The target is a PepSY domain-containing protein from Pseudomonadota.

Target sequence: MNWIVAATLAGLIAAGSATAARAEQPGADWMPAEQVKQKLMQSGYTQITDLKADDGRWEGEGVKNGKKMDFHADPKTGAITNEKLDD

Starting nanobody, numbered sequentially along the chain: QVQLVESGGGLVQAGGSLRLSCAASERIDSFFFMGWFRQAPGKEREFVAAIFRIGGSTDYADSVKGRFTISRDNNKNTISLQMNSLKPEDTAVYYCAALRDEGGVDYLLDDYHWGQGTQVTVSS

Computed backbone of the complex, before any changes:
Amino acid sequence: MNWIVAATLAGLIAAGSATAARAEQPGADWMPAEQVKQKLMQSGYTQITDLKADDGRWEGEGVKNGKKMDFHADPKTGAITNEKLDD
Amino acid sequence: QVQLVESGGGLVQAGGSLRLSCAASERIDSFFFMGWFRQAPGKEREFVAAIFRIGGSTDYADSVKGRFTISRDNNKNTISLQMNSLKPEDTAVYYCAALRDEGGVDYLLDDYHWGQGTQVTVSS
């Protein structure tokens, strides 16, 4: 993907307004999003928001035990990492 | 709209058993998640048990593990919750819940389909 038409921004220079051209796609060999959502729910998430591929891994936000959380998940195993409160 | 109808609730003495059933108006093998939540007076609704489409795997709240068993019958279009060794703290309204994965990036509370609930009362 990428974003080249409106993106004369010398390549990846500007961190700016979100455009569709910045969307990373999950790799063909990644654990599918549905399985990642299942693992999140089995760890206590009751809501999941904005699950996406970013920086080579799954990441997103959700609600776990009544608290808003940010998380990463391993692209192959779905192992949940880097959980932190989203305050 | 899917309709979920619970049955099987009632009054039971501590140590007893009940079996809850939930009938769905659509095929249940299309839901990513089907399961049970419960709500006691003055408390928030809490997760009890689930069965997932992927692998048919199940999950349980710690407070009910070893006592409750969720099962699915695709032919009858139902899920069930066998509740054994019931305790007074299991007293609650039990709700059947279902969630469809429509390829979106979100699972929100408004995406869950809920039944009307069935009362379970466990006397000491």

All structures and outcomes described here are computed rather than measured, and real binding may differ.

## Design 1: F33K + Y112L

F33K + Y112L is predicted to destabilize the complex. In the parent sequence, here the starting nanobody, F33 of CDR1 rests against target M41, and Y112 of CDR3 hydrogen-bonds to the backbone of target T46. Lysine brings charge to a hydrophobic contact, and leucine has no hydroxyl to offer. Either could explain why the model finds no reliable binding mode.

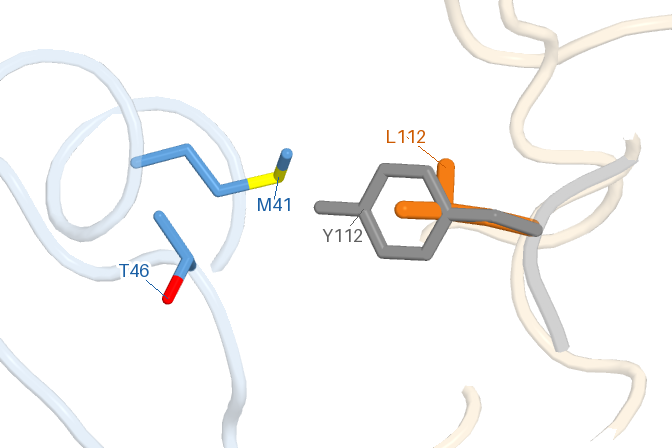
Y112L superimposed on the parent pose near target M41 and T46, with the old side chain gray, the new one orange and target residues blue. Only one of the repeated predictions is pictured each time, with dashes for its possible hydrogen bonds; the discussion ignores those that don't recur across predictions.

## Design 2: L108K + Y112F

The L108K + Y112F change seems to hurt predicted binding. L108 in CDR3 only grazes the target strand at Q47, I48 and T49, while phenylalanine at 112 keeps the ring but drops the hydroxyl. The binder's placement becomes uncertain, possibly through loss of the bond to target T46, although the added charge may also contribute.

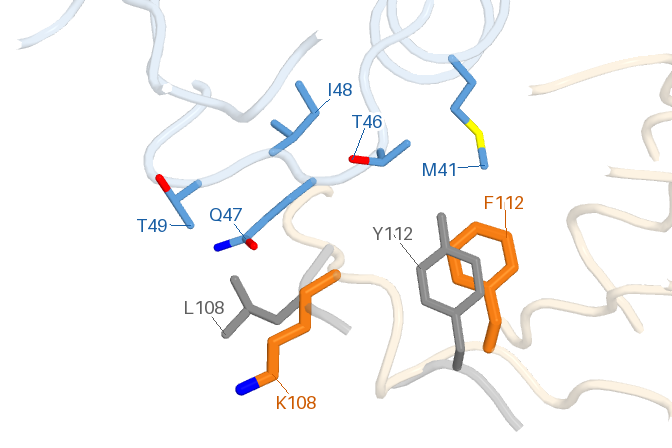
L108K + Y112F with target M41, T46, Q47, I48 and T49.

## Design 3: I54L + T58V

Applied to CDR2, I54L + T58V yields a binder predicted to match the parent sequence. Leucine lies against target E34 and Q35 as isoleucine does, and keeps the backbone hydrogen bond to target Q38. Position 58 merely brushes target Q42 with either side chain. Both substitutions preserve size and contacts, and neither is carried forward.

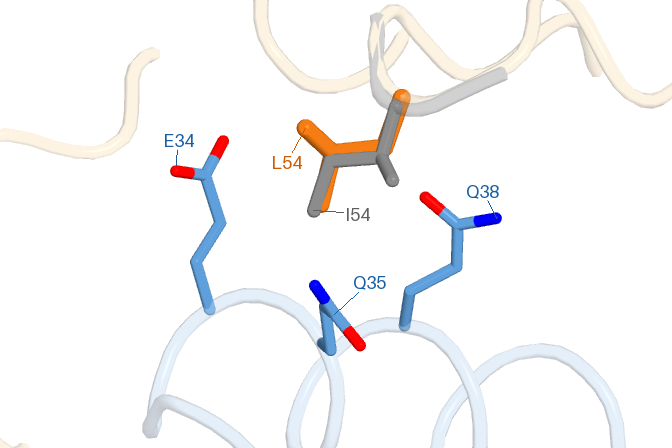
I54L with target E34, Q35 and Q38.

## Design 4: Y107W + L109T

With Y107W + L109T, the binder is expected to bind less tightly. In CDR3, Y107 sits against target K37, M41 and I48 and pairs its backbone with that of I48, while L109 covers target Q47. The variant has no convincing pose. Tryptophan may crowd the space between the target's helix and strand, or threonine may cover Q47 too poorly.

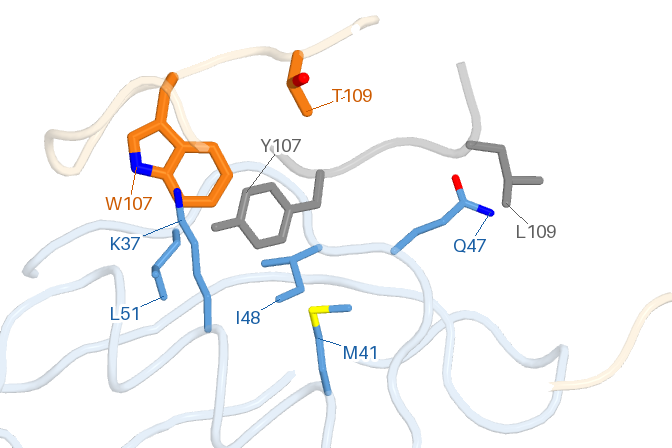
Y107W + L109T superimposed on the parent pose, with target K37, M41, Q47 and I48.

## Design 5: F52Q + Y112F

The model indicates that F52Q + Y112F weakens the interface. F52 in CDR2 lies across the target helix at Q38, M41 and Q42. Glutamine makes that surface polar, and position 112 again loses its hydroxyl. No dependable pose remains, and the effects cannot be separated.

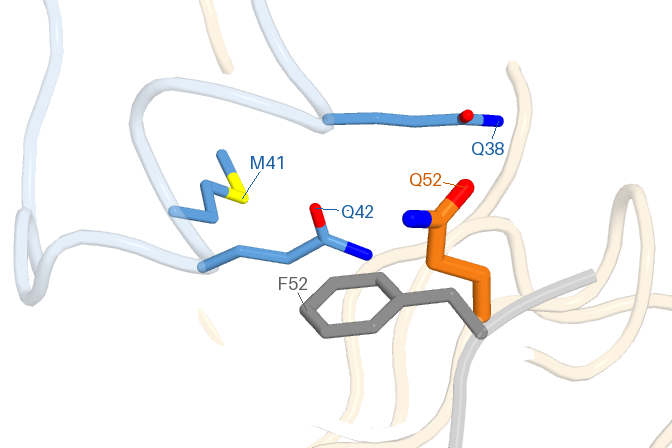
F52Q with target Q38, M41 and Q42.

## Design 6: D106P + Y112R

The predicted outcome of D106P + Y112R is a much less stable complex. D106 in CDR3 contacts target T49 and hydrogen-bonds to the backbone of target D50. Proline removes that polar group and constrains the loop where it runs along the strand, while arginine replaces the tyrosine bonded to target T46. Either change could account for the loss of a defined pose.

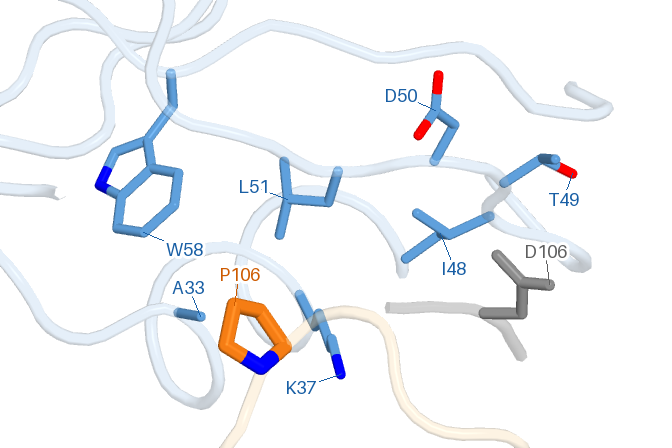
D106P superimposed on the parent pose, with target I48, T49, D50 and L51.

## Design 7: V105H

The V105H change seems to do little to predicted binding. V105 in CDR3 leans on target D50 and forms backbone hydrogen bonds with target D50 and L51, whereas histidine keeps no lasting contact. The contacts do not explain why this loss is tolerated. The parent sequence retains valine.

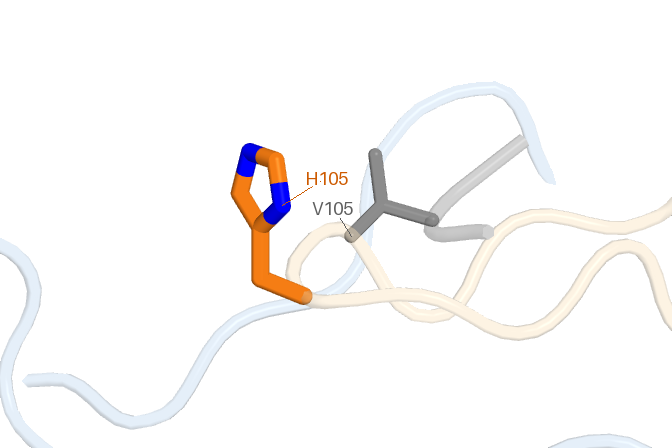
V105H, with the earlier binder superimposed on the new pose and no target residue close enough to be drawn.

## Design 8: D101T

Applied alone, D101T yields a binder predicted to be looser, with no well-defined pose. D101 in CDR3 forms a salt bridge with target K37 but also lies near the like charge of target E34. Threonine removes both attraction and repulsion. In this parent sequence, the attraction appears to matter more.

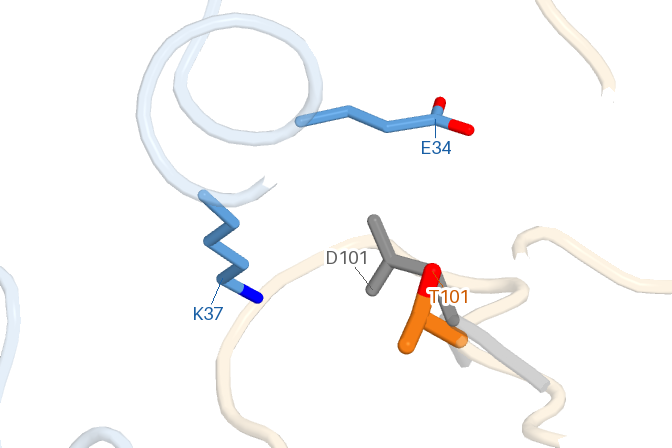
D101T superimposed on the parent pose, with target E34 and K37.

## Design 9: F52W + D59E

With F52W + D59E, weaker binding is expected. Both substitutions enlarge CDR2 side chains facing the target helix, where F52 meets Q38, M41 and Q42 and D59 meets Q42. The model cannot place the variant reliably. Crowding is plausible, but cannot be assigned to either position.

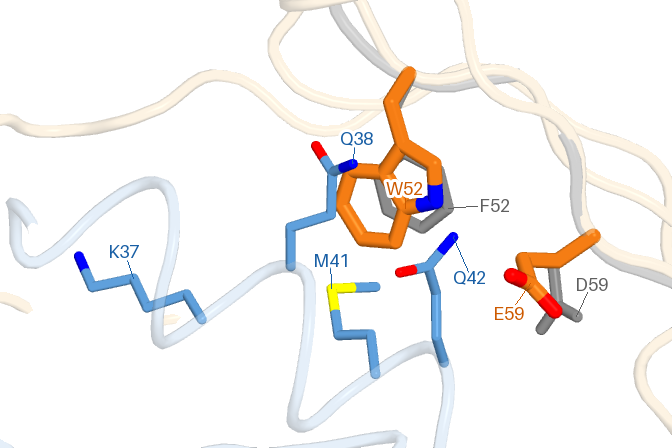
F52W + D59E superimposed on the parent pose, with target Q38, M41 and Q42.

## Design 10: F52I + Y107V

According to the model, F52I + Y107V strengthens the interface. I52 keeps the contact with target Q42 but gives up Q38 and M41. V107 retains the tyrosine's packing against target K37, M41 and I48 and its backbone pairing with I48, and also reaches target Q47.

The pose shifts. Binder F33 and framework F47 now meet target T46, while binder F32 leaves target E34 and K37, and binder R53 loses its salt bridge to target E34. Smaller, branched hydrophobic side chains may let the nanobody settle into a better fit, though neither substitution is tested alone. This design becomes the parent sequence.

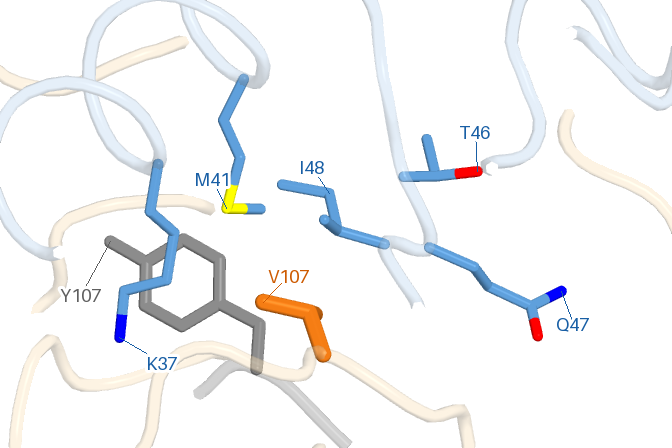
Y107V, with the earlier binder superimposed on the new pose, beside target K37, M41, T46, Q47 and I48.

## Design 11: L109Y + D111P

L109Y + D111P is predicted to destabilize the complex severely, leaving no trustworthy pose. L109 lies against target Q47, while D111, also in CDR3, has no stable target contact. Tyrosine may be too bulky, or proline may distort the loop next to binder Y112.

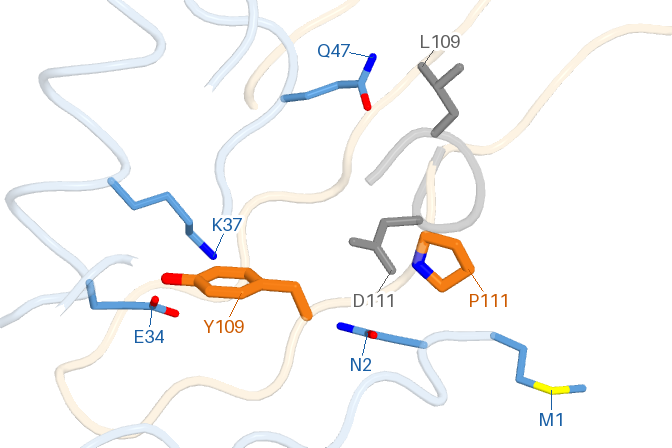
L109Y + D111P superimposed on the parent pose, with target M1, N2, E34, K37 and Q47.

## Design 12: D101S + V105F

The D101S + V105F change seems to leave predicted binding about level. Serine gives up the salt bridge to target K37 and a hydrogen bond to target Q38, and only skims target E34. Phenylalanine extends the reach of position 105 from target A33 to L51 and W58, while binder F33 loses target T46.

New hydrophobic packing may offset the lost polar contacts, or D101 may matter less in the shifted pose than it did in design 8. Neither substitution is kept.

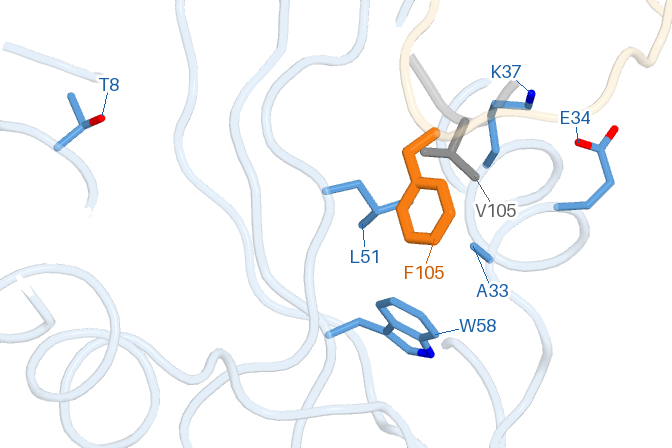
V105F with target A33, E34, K37, L51 and W58.

## Design 13: S57N + L108P

In this binder, S57N + L108P yields far looser predicted binding and an unresolved pose. S57 in CDR2 makes only glancing contact with target Q42, as L108 does with target Q47, I48 and T49. Such light contacts explain little. Proline may disturb the neighboring backbone pairing of binder V107 with target I48, though asparagine cannot be ruled out.

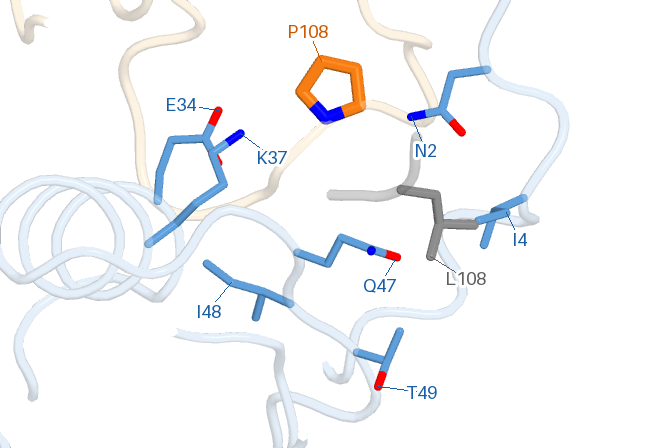
L108P superimposed on the parent pose, with target Q47, I48 and T49.

## Design 14: D111Q

With D111Q, the binder is expected to bind much less tightly, and its placement becomes uncertain. D111 has no persistent target contact, so the interface does not explain this result. The aspartate may help shape CDR3, which would also fit design 11.

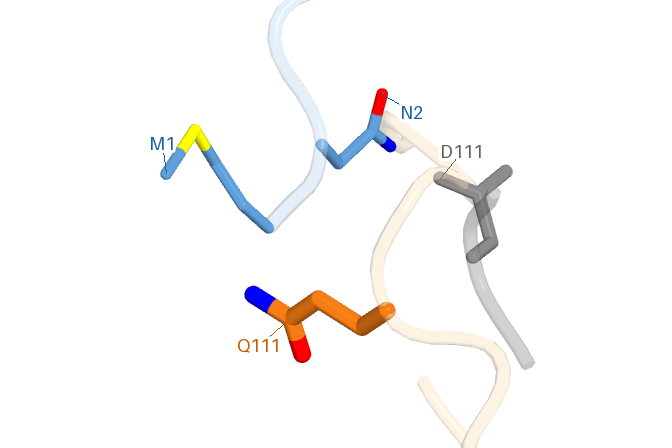
D111Q superimposed on the parent pose, with target M1 and N2.

## Design 15: D59Y + L99F

The model suggests that D59Y + L99F greatly strengthens the interface. D59 scarcely reaches target G44 and N65. Tyrosine packs against target S43, G44 and N65 and hydrogen-bonds to the backbone of target Q42. In CDR3, F99 keeps the leucine's contact with target M41. Binder F47 additionally meets target N65 and G66, and the backbone of binder I54 bonds to target Q42.

Tyrosine seems suited to the end of this helix, where its ring can cover a glycine and its hydroxyl can reach exposed backbone. An aromatic ring also suits methionine, so F99 may share the credit. Both substitutions enter the parent sequence.

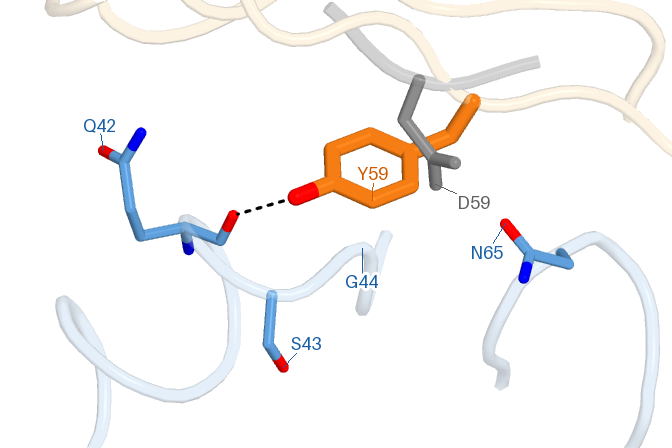
D59Y with target Q42, S43, G44 and N65.

## Design 16: D106I

The predicted outcome of D106I is a more stable complex. In the current pose, aspartate sits only loosely beside target I48, T49 and D50. Isoleucine packs against T49 and D50, and binder V105 gains contact with target L51. The benefit may come from a branched side chain that favors an extended backbone, along with removal of a negative charge near target D50. D106I is carried forward.

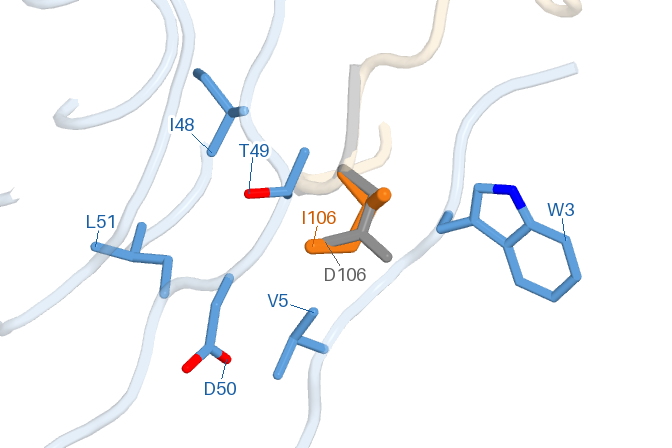
D106I with target I48, T49, D50 and L51.

## Design 17: Y59D + G103D

The Y59D + G103D change seems to hurt predicted binding badly, and no clear pose survives. Reverting Y59 removes the ring against target Q42, S43 and G44 and the hydroxyl bonded to the Q42 backbone. G103 in CDR3 lies at the margin of target E34 and K37, where aspartate could repel E34 or strain the loop. The result fits an important role for Y59 without isolating it.

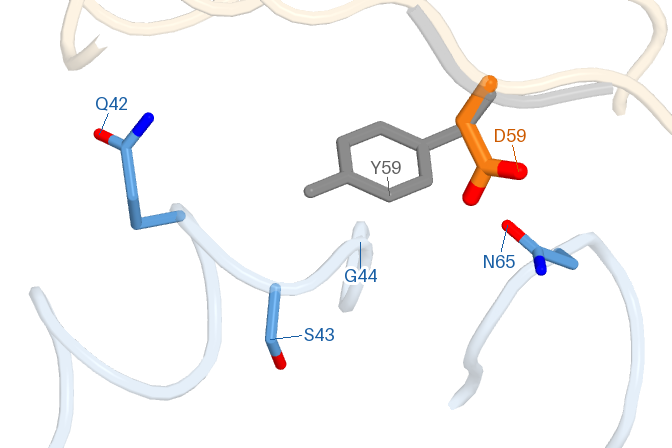
Y59D superimposed on the parent pose, with target Q42, S43, G44 and N65.

## Design 18: G103A + L108A

Applied together, G103A + L108A yield a binder predicted to be looser. A103 remains marginal to target E34. L108 now rests on target T49, and alanine loses that contact, only brushing target Q47. A new hydrogen bond from the backbone of binder E102 to target K37 apparently does not make up for the lost packing or reduced loop flexibility.

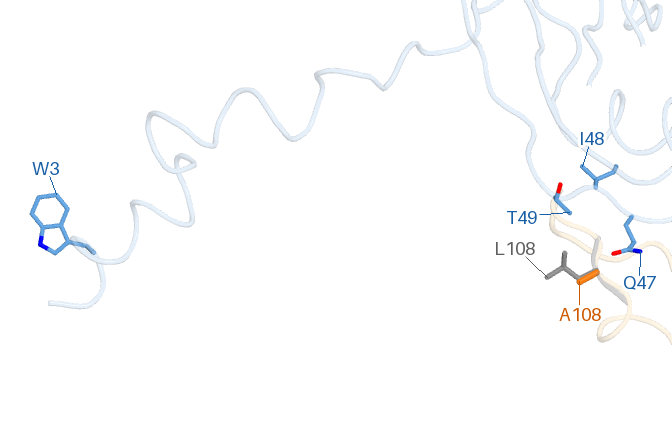
L108A with target W3, Q47, I48 and T49.

## Design 19: F32N + I106Q

With F32N + I106Q, binding is expected to weaken. F32 in CDR1 covers target M41, which asparagine hardly reaches. Glutamine trades the packing of I106 against target T49 and D50 for a hydrogen bond to the T49 backbone, and binder V107 also loses target M41. Both substitutions turn hydrophobic contacts polar, and the new bond appears to be insufficient compensation.

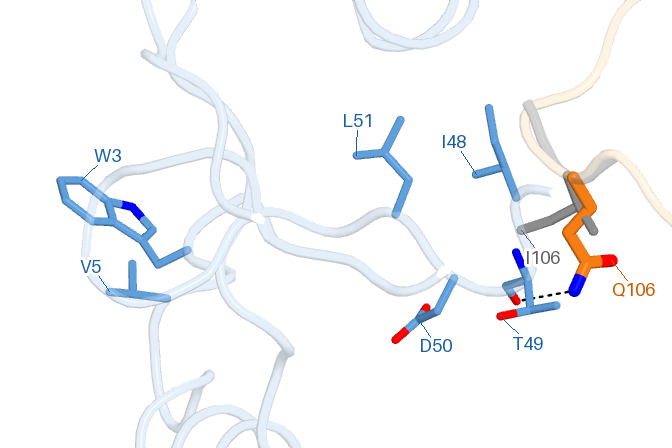
I106Q with target I48, T49, D50 and L51.

## What the target asks of a binder

The best design overall is design 16, which carries F52I + D59Y + L99F + D106I + Y107V. It is predicted to bind far better than the starting nanobody, with a confidently modelled interface.

Final sequence: QVQLVESGGGLVQAGGSLRLSCAASERIDSFFFMGWFRQAPGKEREFVAAIIRIGGSTYYADSVKGRFTISRDNNKNTISLQMNSLKPEDTAVYYCAAFRDEGGVIVLLDDYHWGQGTQVTVSS

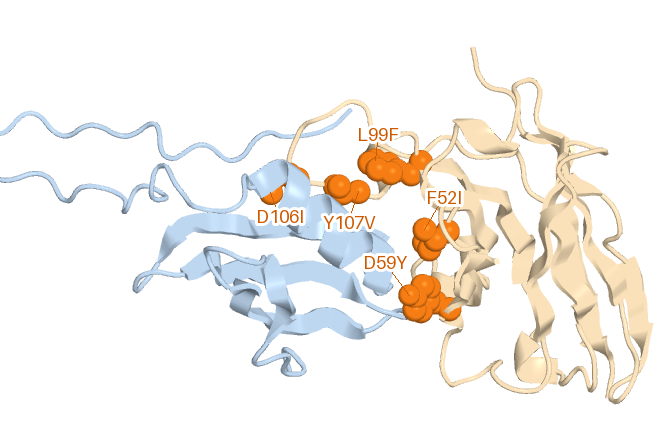
The final complex, with the target pale blue, the binder pale orange and side chains that differ from the start as orange spheres.

The predictions favor hydrophobic cover for target M41, supplied by binder F32, F99 and V107. Along the target strand from Q47 to L51, they favor aliphatic side chains at binder positions 105 to 109, notably isoleucine at 106, with the backbone of 107 paired to target I48. Position 105 is comparatively tolerant. Compact, branched residues at 52 and 107 are favored as a pair.

Tyrosine is preferred at binder positions 59 and 112, where it bonds to the backbone of target Q42 and T46, respectively, although neither position is varied alone. Binder D101 complements target K37 and Q38, and the binder's framework extends the interface through F47 against target T46, N65 and G66 and a salt bridge from D62 to target K67.

The predictions argue against replacing binder D111, despite its lack of steady contact. More tentatively, since these changes come in pairs, they disfavor proline at binder positions 106, 108 and 111, tryptophan at 52 or 107, and polar or charged replacements for the hydrophobic residues facing the target's helix and strand.